# A minibinder on the strands and helix of a YlxR family protein

The surface covered here belongs to a YlxR family protein from Propionibacteriaceae. It consists of short strands and their loops, where hydrophobic side chains sit among lysines, and the face of a neighboring helix. The binder, an 87-residue helical protein, lays its first helix mainly along the strands and its second along the target's helix. None of these binders has been made or assayed, so every structure and binding effect is a prediction.

Target sequence: MSKGRAKLVPVNRPERTCIGCRGREQKSELLRLVRKSAVIVVDLKQSGPGRGAYLHRSPDCLDLAIRRRAVGRALKCPPVDGGQVASVVMPLLEARAVSQISDAAT

Starting binder: SRKMIEDFKEGMDDLIEAYIEENVDKMSPEEIVEDLEFIARKSGEIFLKANPDIDPKEFERIVGEDPETFRRRVLRLIEKVKKRKAQ

In silico complex, binder last:
Amino acid sequence: MSKGRAKLVPVNRPERTCIGCRGREQKSELLRLVRKSAVIVVDLKQSGPGRGAYLHRSPDCLDLAIRRRAVGRALKCPPVDGGQVASVVMPLLEARAVSQISDAAT
Amino acid sequence: SRKMIEDFKEGMDDLIEAYIEENVDKMSPEEIVEDLEFIARKSGEIFLKANPDIDPKEFERIVGEDPETFRRRVLRLIEKVKKRKAQ
Repeated sequence: MSKGRAKLVPVNRPERTCIGCRGREQKSELLRLVRKSAVIVVDLKQSGPGRGAYLHRSPDCLDLAIRRRAVGRALKCPPVDGGQVASVVMPLLEARAVSQISDAAT
Repeated sequence: SRKMIEDFKEGMDDLIEAYIEENVDKMSPEEIVEDLEFIARKSGEIFLKANPDIDPKEFERIVGEDPETFRRRVLRLIEKVKKRKAQ
């Protein structure tokens, strides 16, 4: 049974497909979207139960996912309002830009 | 509906805690507070625009939080996370 696999740590680098651009990415680099009853939310810890949809931290990927109705399809749930998805994702993306600008002004 | 508002609030509270955990080693407490103030305000604005059937006054009653109370809550959470990481 010795196969030289002692260095293999499975699940160290799980990958997922971005529902916007369909590119592969390490799970830890993506936003996880989940359905919480009546709304879609971001599971930033990626620890919540159930099916998740994964998205690059990019406005372009968000726009693609919304235009292609990919969130509802990936979550296998009824049609999802794109504005509601944007309400939980876009501020996260914009805050990092604002924070970086504030740091630069120091 | 009220259920949508309550789900939004619960999701935002979870996100606040996770954002702190993600960034406490990378950002100052003040930067984290500023980010979360922006995130919460902007998320609420977009949510209301996307859901015109929701009464803004009901949204404010359930989700609204005095800015100083919010800031103090976030600062307290930041200290809690720092203590956990310091063991």

All mutations are in the binder. Each mutant is built on, and compared with, the current lead, the best design up to that point.

## The margins of the contact helices

The first mutant combines E17W and P29D. E17, in helix 1, only grazes the target's K45, and P29, in helix 2, has no stable contact. The pair is predicted to improve binding and becomes the current lead. Neither new residue holds on to the target, but the pose shifts, bringing binder F8 against target S87 and binder D14 against target V41. Any benefit appears indirect.

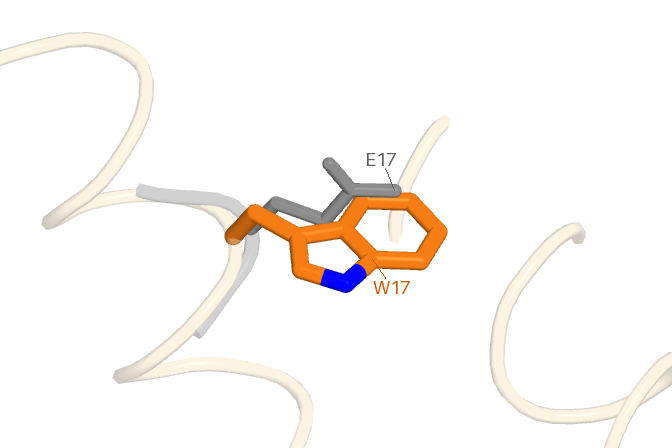
E17W, with the old binder overlaid on the new pose, the old side chain gray and the new one orange; target residues, blue in these close-ups, are too distant to be drawn. These views use one predicted model apiece and draw its polar contacts as dashes; a bond that most other predictions lack is treated as absent in the text.

Next come I46G and T69S. I46, in helix 2, rests on the target's A86, S87, M90 and P91, while T69 lies off the interface in helix 4. The result is a predicted gain, and both mutations are carried forward. G46 merely brushes S87, and the binder moves again, setting its M4 against target A38 and V39. Removing bulk may let the helices settle better, though T69S could also contribute.

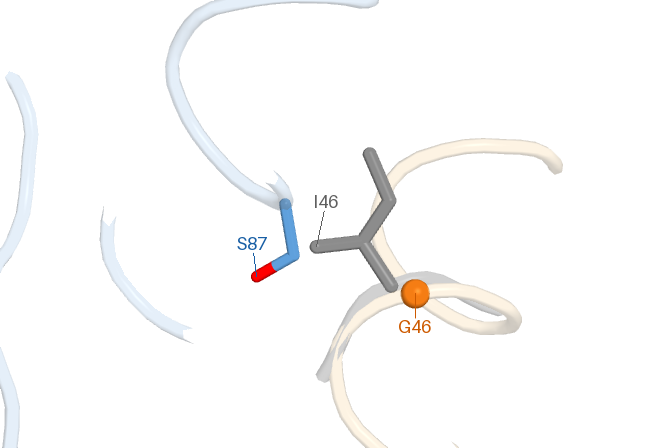
I46G beside target S87, with the old binder overlaid on the new pose.

Y19F removes the hydroxyl from a helix 1 ring lying on target L44 and L92, and E31Q neutralizes a helix 2 residue with no lasting contact. Predicted binding is essentially unchanged, so the lead stays. F19 keeps both leucines, and Q31 skims target S99 and S102. The ring seems to matter more than its hydroxyl.

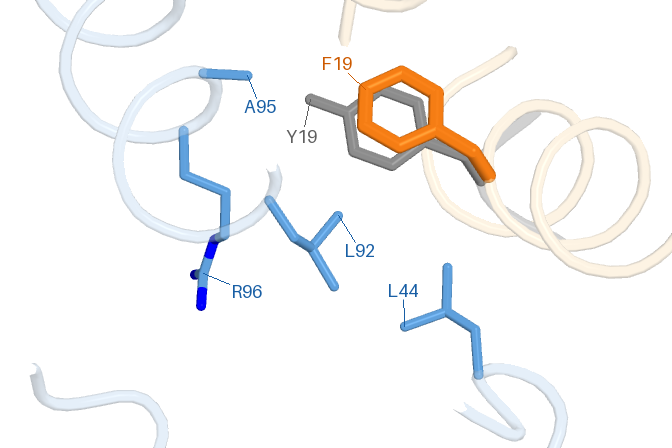
Y19F among target L44, L92, A95 and R96.

## The phenylalanines and the K36 loop

F38I and F47I replace both phenylalanines of helix 2. F38 lies on the target's E94 and A95, and F47 on its V39. This mutant is predicted to bind worse. I47 keeps V39 and adds target Q84, but I38 loses its hold. Position 38 is the likelier cause, since a shorter, branched side chain may not span the gap.

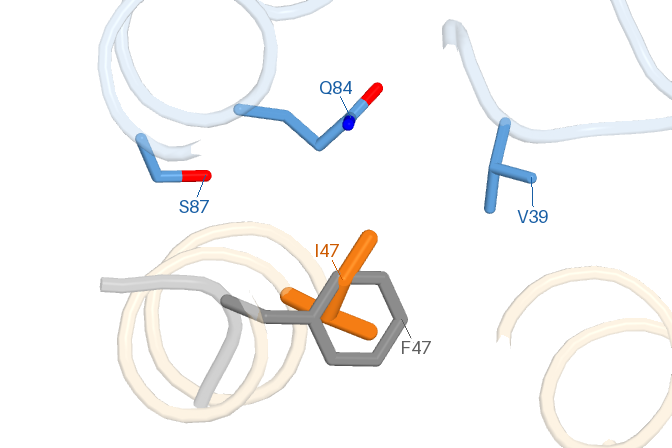
F47I near target V39, Q84 and S87.

In helix 1, F8Y and D14L alter residues that lightly touch target V39 and K36, respectively. The combination is computed to be unfavorable. Both contacts stay faint, and binder D7 loses its hydrogen bond to target S37. Removing an acid near a lysine may contribute, but the contacts give no clear explanation.

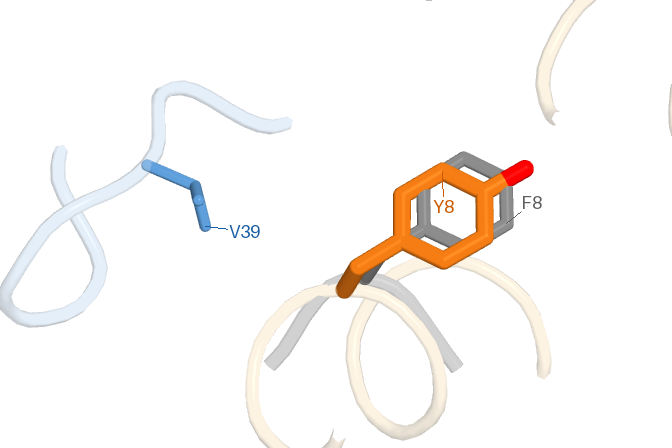
F8Y beside target V39.

E10R and E31R reverse two charges. E10 packs against target K36 and forms a salt bridge with it, whereas E31 has no steady partner. A predicted loss follows. R31 reaches target V98 and S99, but R10 leaves K36, and binder D7 lets go of K36 and S37. A positive side chain probably suits this lysine poorly.

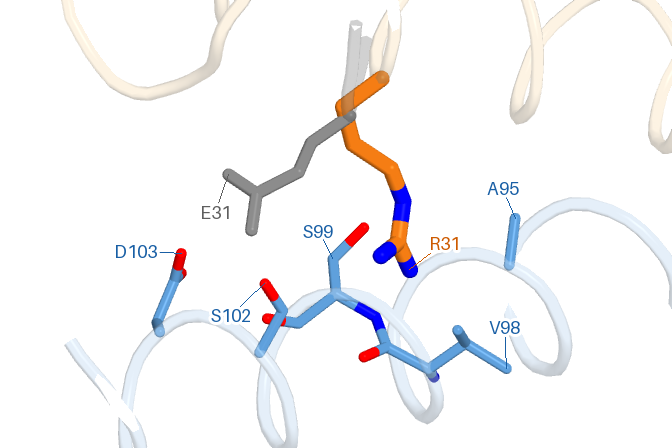
E31R with target A95, V98, S99, S102 and D103.

M4A and D7Q act near the start of helix 1. M4 covers target A38 and V39, and D7 leans on K36 while hydrogen bonding to S37 and the A38 backbone. Together they are predicted to impair binding severely. Binder A4 no longer reaches the target, and Q7 only grazes the loop. Packing and hydrogen bonds disappear together, so their shares cannot be separated.

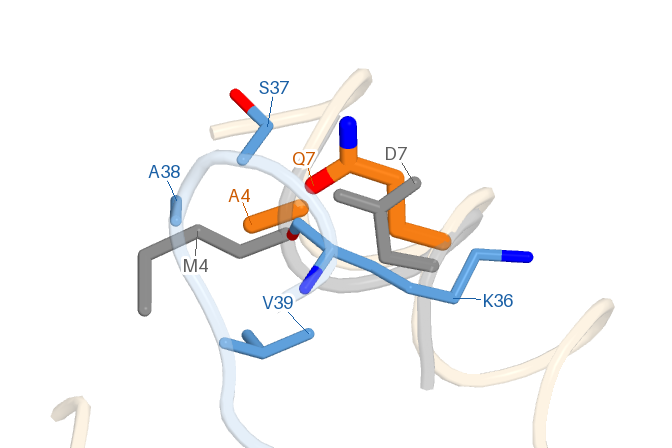
M4A and D7Q facing target K36, S37, A38 and V39.

## Along the target's helix

F38A and A50G trim helix 2, where F38 meets target E94 and A95, and A50 sits on G83 and Q84. The predicted loss is large. Binder A38 makes no stable contact, and G50 barely reaches target D81. Contacts gained elsewhere, with target A95 and R96, apparently cannot replace the lost packing, and glycine may also loosen the helix.

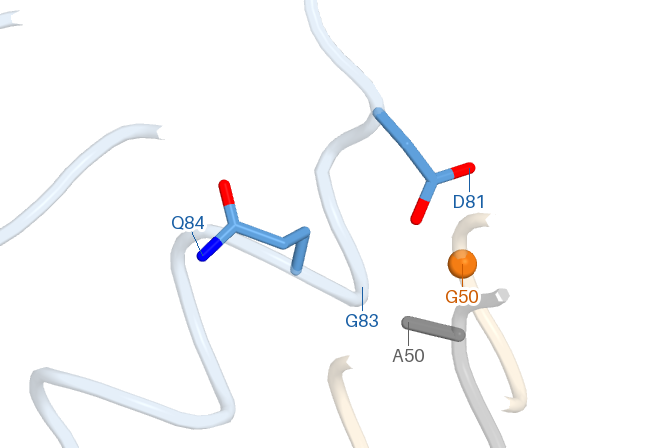
A50G near target D81, G83 and Q84.

Y19F returns, now with A50N. The original residues touch target L44 and L92, and G83 and Q84, respectively. Here the binder is predicted to bind worse. N50 hydrogen bonds to the G83 backbone but gives up Q84, and F19 retains only L44. Because Y19F was tolerated earlier, suspicion falls on the asparagine, which may fit this close approach less well than alanine.

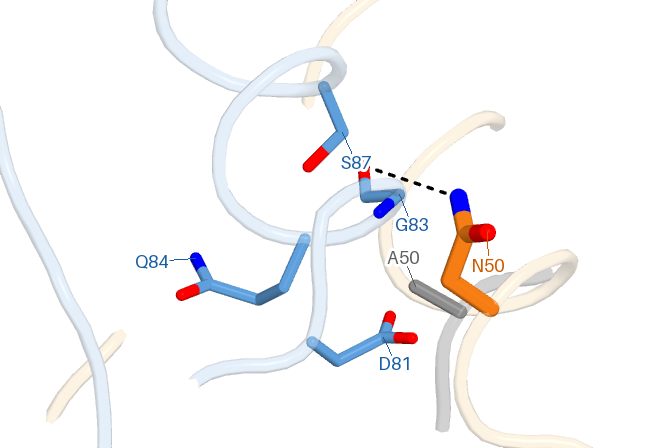
A50N with target D81, G83, Q84 and S87.

G46N adds a side chain where glycine just brushes target S87, and K57E reverses a charge in helix 3, off the interface. This pair is computed to be strongly unfavorable. N46 packs against S87, yet binder D7 loses its hydrogen bond to target S37, and binder E22 its salt bridge to target R96. The local contacts do not explain so large an effect.

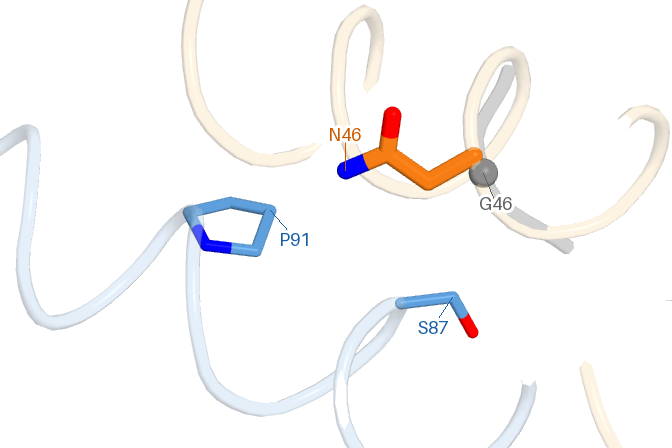
G46N next to target S87 and P91.

## Helix 1 against the strands and loops

Y19V and E21Y change the ring on target L44 and L92 and a glutamate at the fringe of target K45. They are predicted to impair binding greatly. V19 only skims the leucines, and Y21 finds no partner. Valine is probably too short to do what tyrosine or phenylalanine does, though losing the acid may also count.

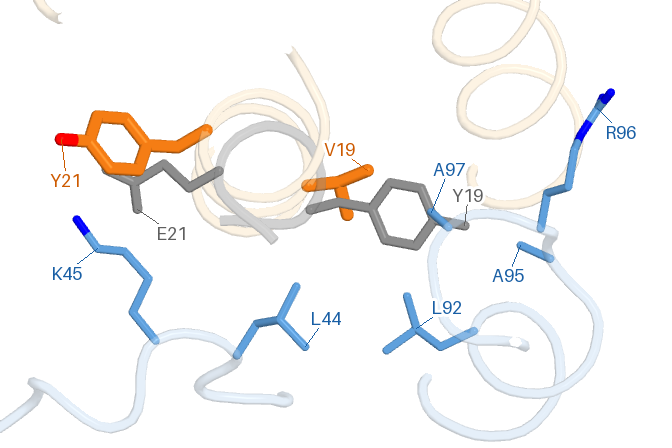
Y19V and E21Y with target L44, K45, L92, A95, R96 and A97.

D7Y and E10D revisit the aspartate bonded to target S37 and A38 and the glutamate paired with K36. The outcome is a large predicted loss. Y7 lies against S37 and V39 without the hydrogen bonds, and D10 falls out of contact. Charge alone seems insufficient at position 10, where glutamate's extra length may be needed.

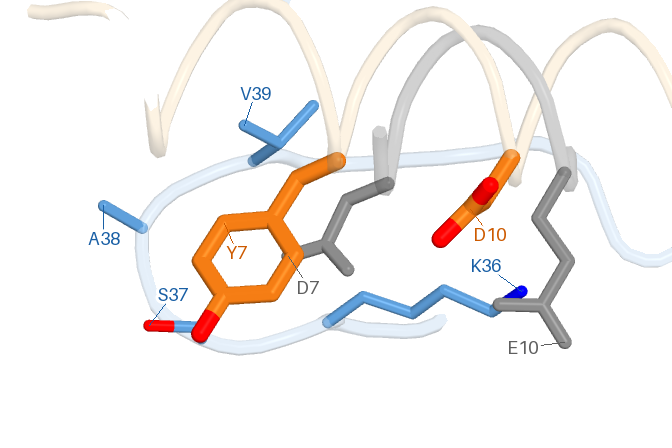
D7Y and E10D opposite target K36, S37, A38 and V39.

F8I is paired with another try of G46N. The old residues make only glancing contact, with target V39 and S87, respectively. The computed effect is neutral, and the lead is kept. I8 now packs against V39 and N46 against S87. Asparagine can thus be accommodated, which points to K57E in the earlier loss, unless F8I compensates here.

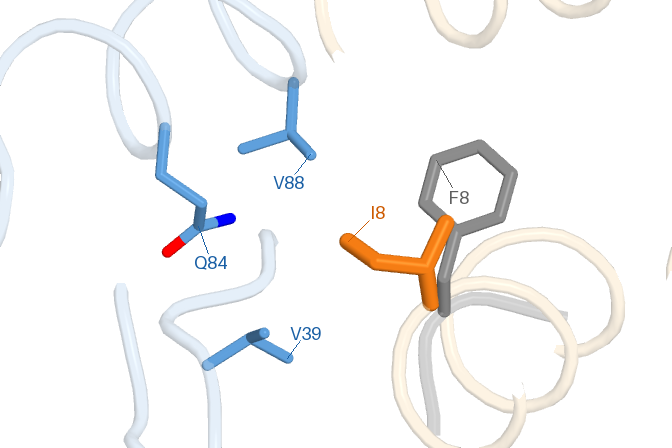
F8I among target V39, Q84 and V88.

## The K45 loop and the helical face

A18G removes a methyl group resting on target L44 and K45, while N51M, in the loop after helix 2, replaces a residue that hardly reaches target Q84. This mutant is predicted to bind better and becomes the current lead. M51 packs on Q84, and G18 keeps only light contact. Binder W17 now meets target K45, F8 meets V88, and D14 forms a salt bridge with K36. Methionine's reach and the room left by glycine may both help.

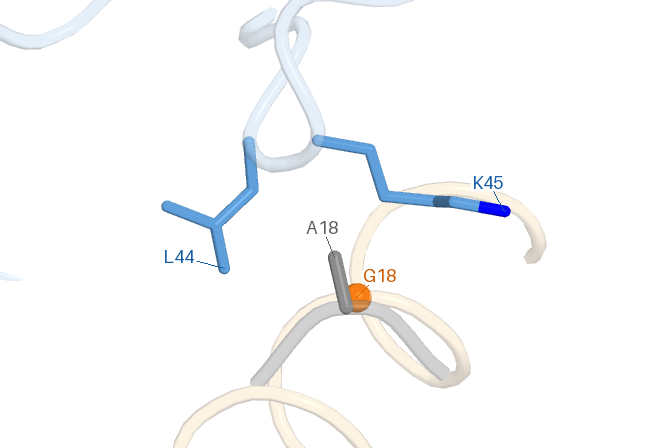
A18G beside target L44 and K45.

G11P and E21R both fall in helix 1. G11 lies close to target K36, V41 and V42, and E21 forms a salt bridge with K45 in this lead. The predicted loss is severe. P11 touches V41, but R21 puts positive charge beside K45, and binder M4, D7 and F8 all shed contacts. Charge repulsion and a helix distorted by proline are both plausible causes.

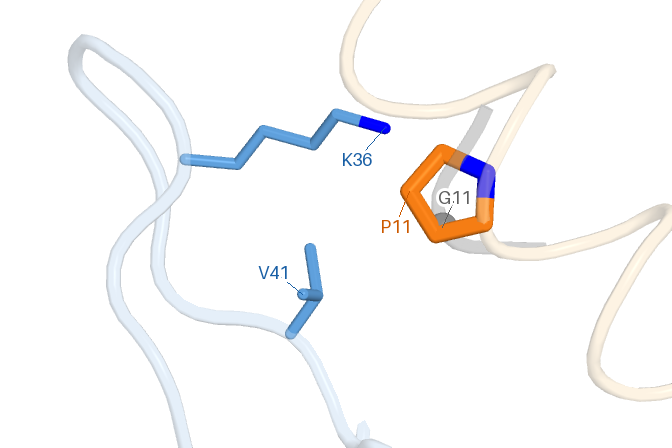
G11P near target K36 and V41.

F38L and S43D change helix 2, where F38 covers target P91, E94 and A95, and S43 hydrogen bonds to the backbone of target S87. The pair is computed to be highly unfavorable. No reliable pose emerges, so new contacts cannot be described. Leucine may cover less than the ring, and aspartate cannot ordinarily donate a hydrogen bond to a backbone carbonyl as serine can.

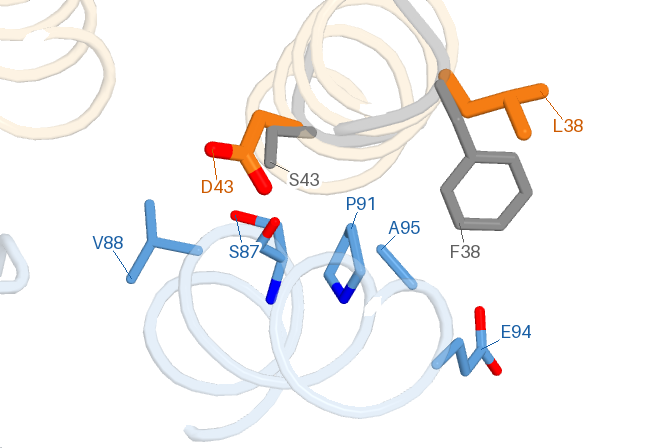
F38L and S43D, overlaid on the earlier design's pose, with target S87, V88, P91, E94 and A95.

## What this surface asks of a binder

The best design carries E17W, A18G, P29D, I46G, N51M and T69S. It is predicted to bind far better than the starting binder, with a confidently modelled interface.

Final binder: SRKMIEDFKEGMDDLIWGYIEENVDKMSDEEIVEDLEFIARKSGEGFLKAMPDIDPKEFERIVGEDPESFRRRVLRLIEKVKKRKAQ

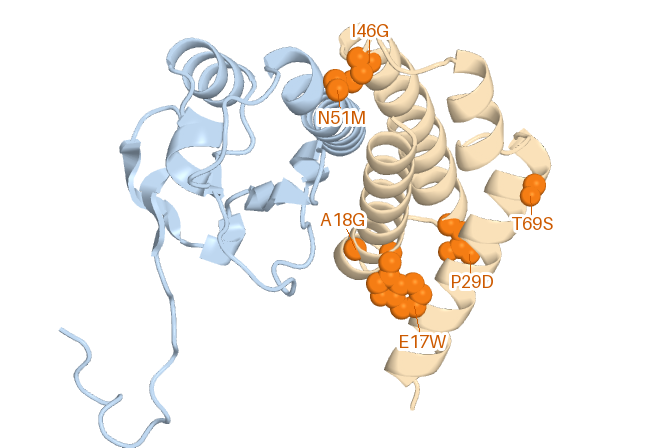
The final complex, with the target pale blue, the binder pale orange and side chains that differ from the start as orange spheres.

Since mutations came in pairs, individual preferences remain inferences. On helix 1, the predictions favor acids facing the target's basic residues: binder E10 and D14 at K36, E21 at K45, and E22 at R57 and R96. They also favor binder D7 for hydrogen bonds to the S37–A38 loop, a long hydrophobic residue at position 4 over target V39, and an aromatic ring at 19 across target L44 and L92.

Along the target's helix, the predictions favor binder F38 and I39 over P91 and A95, a serine at 43 for the S87 backbone, alanine at 50 against G83, and methionine at 51 on Q84. Glycine is accommodated at binder positions 18 and 46, perhaps allowing a closer fit. They argue against arginine opposite the target's lysines, proline within helix 1, replacing D7, and shortening the side chains at positions 4, 10, 19 and 38.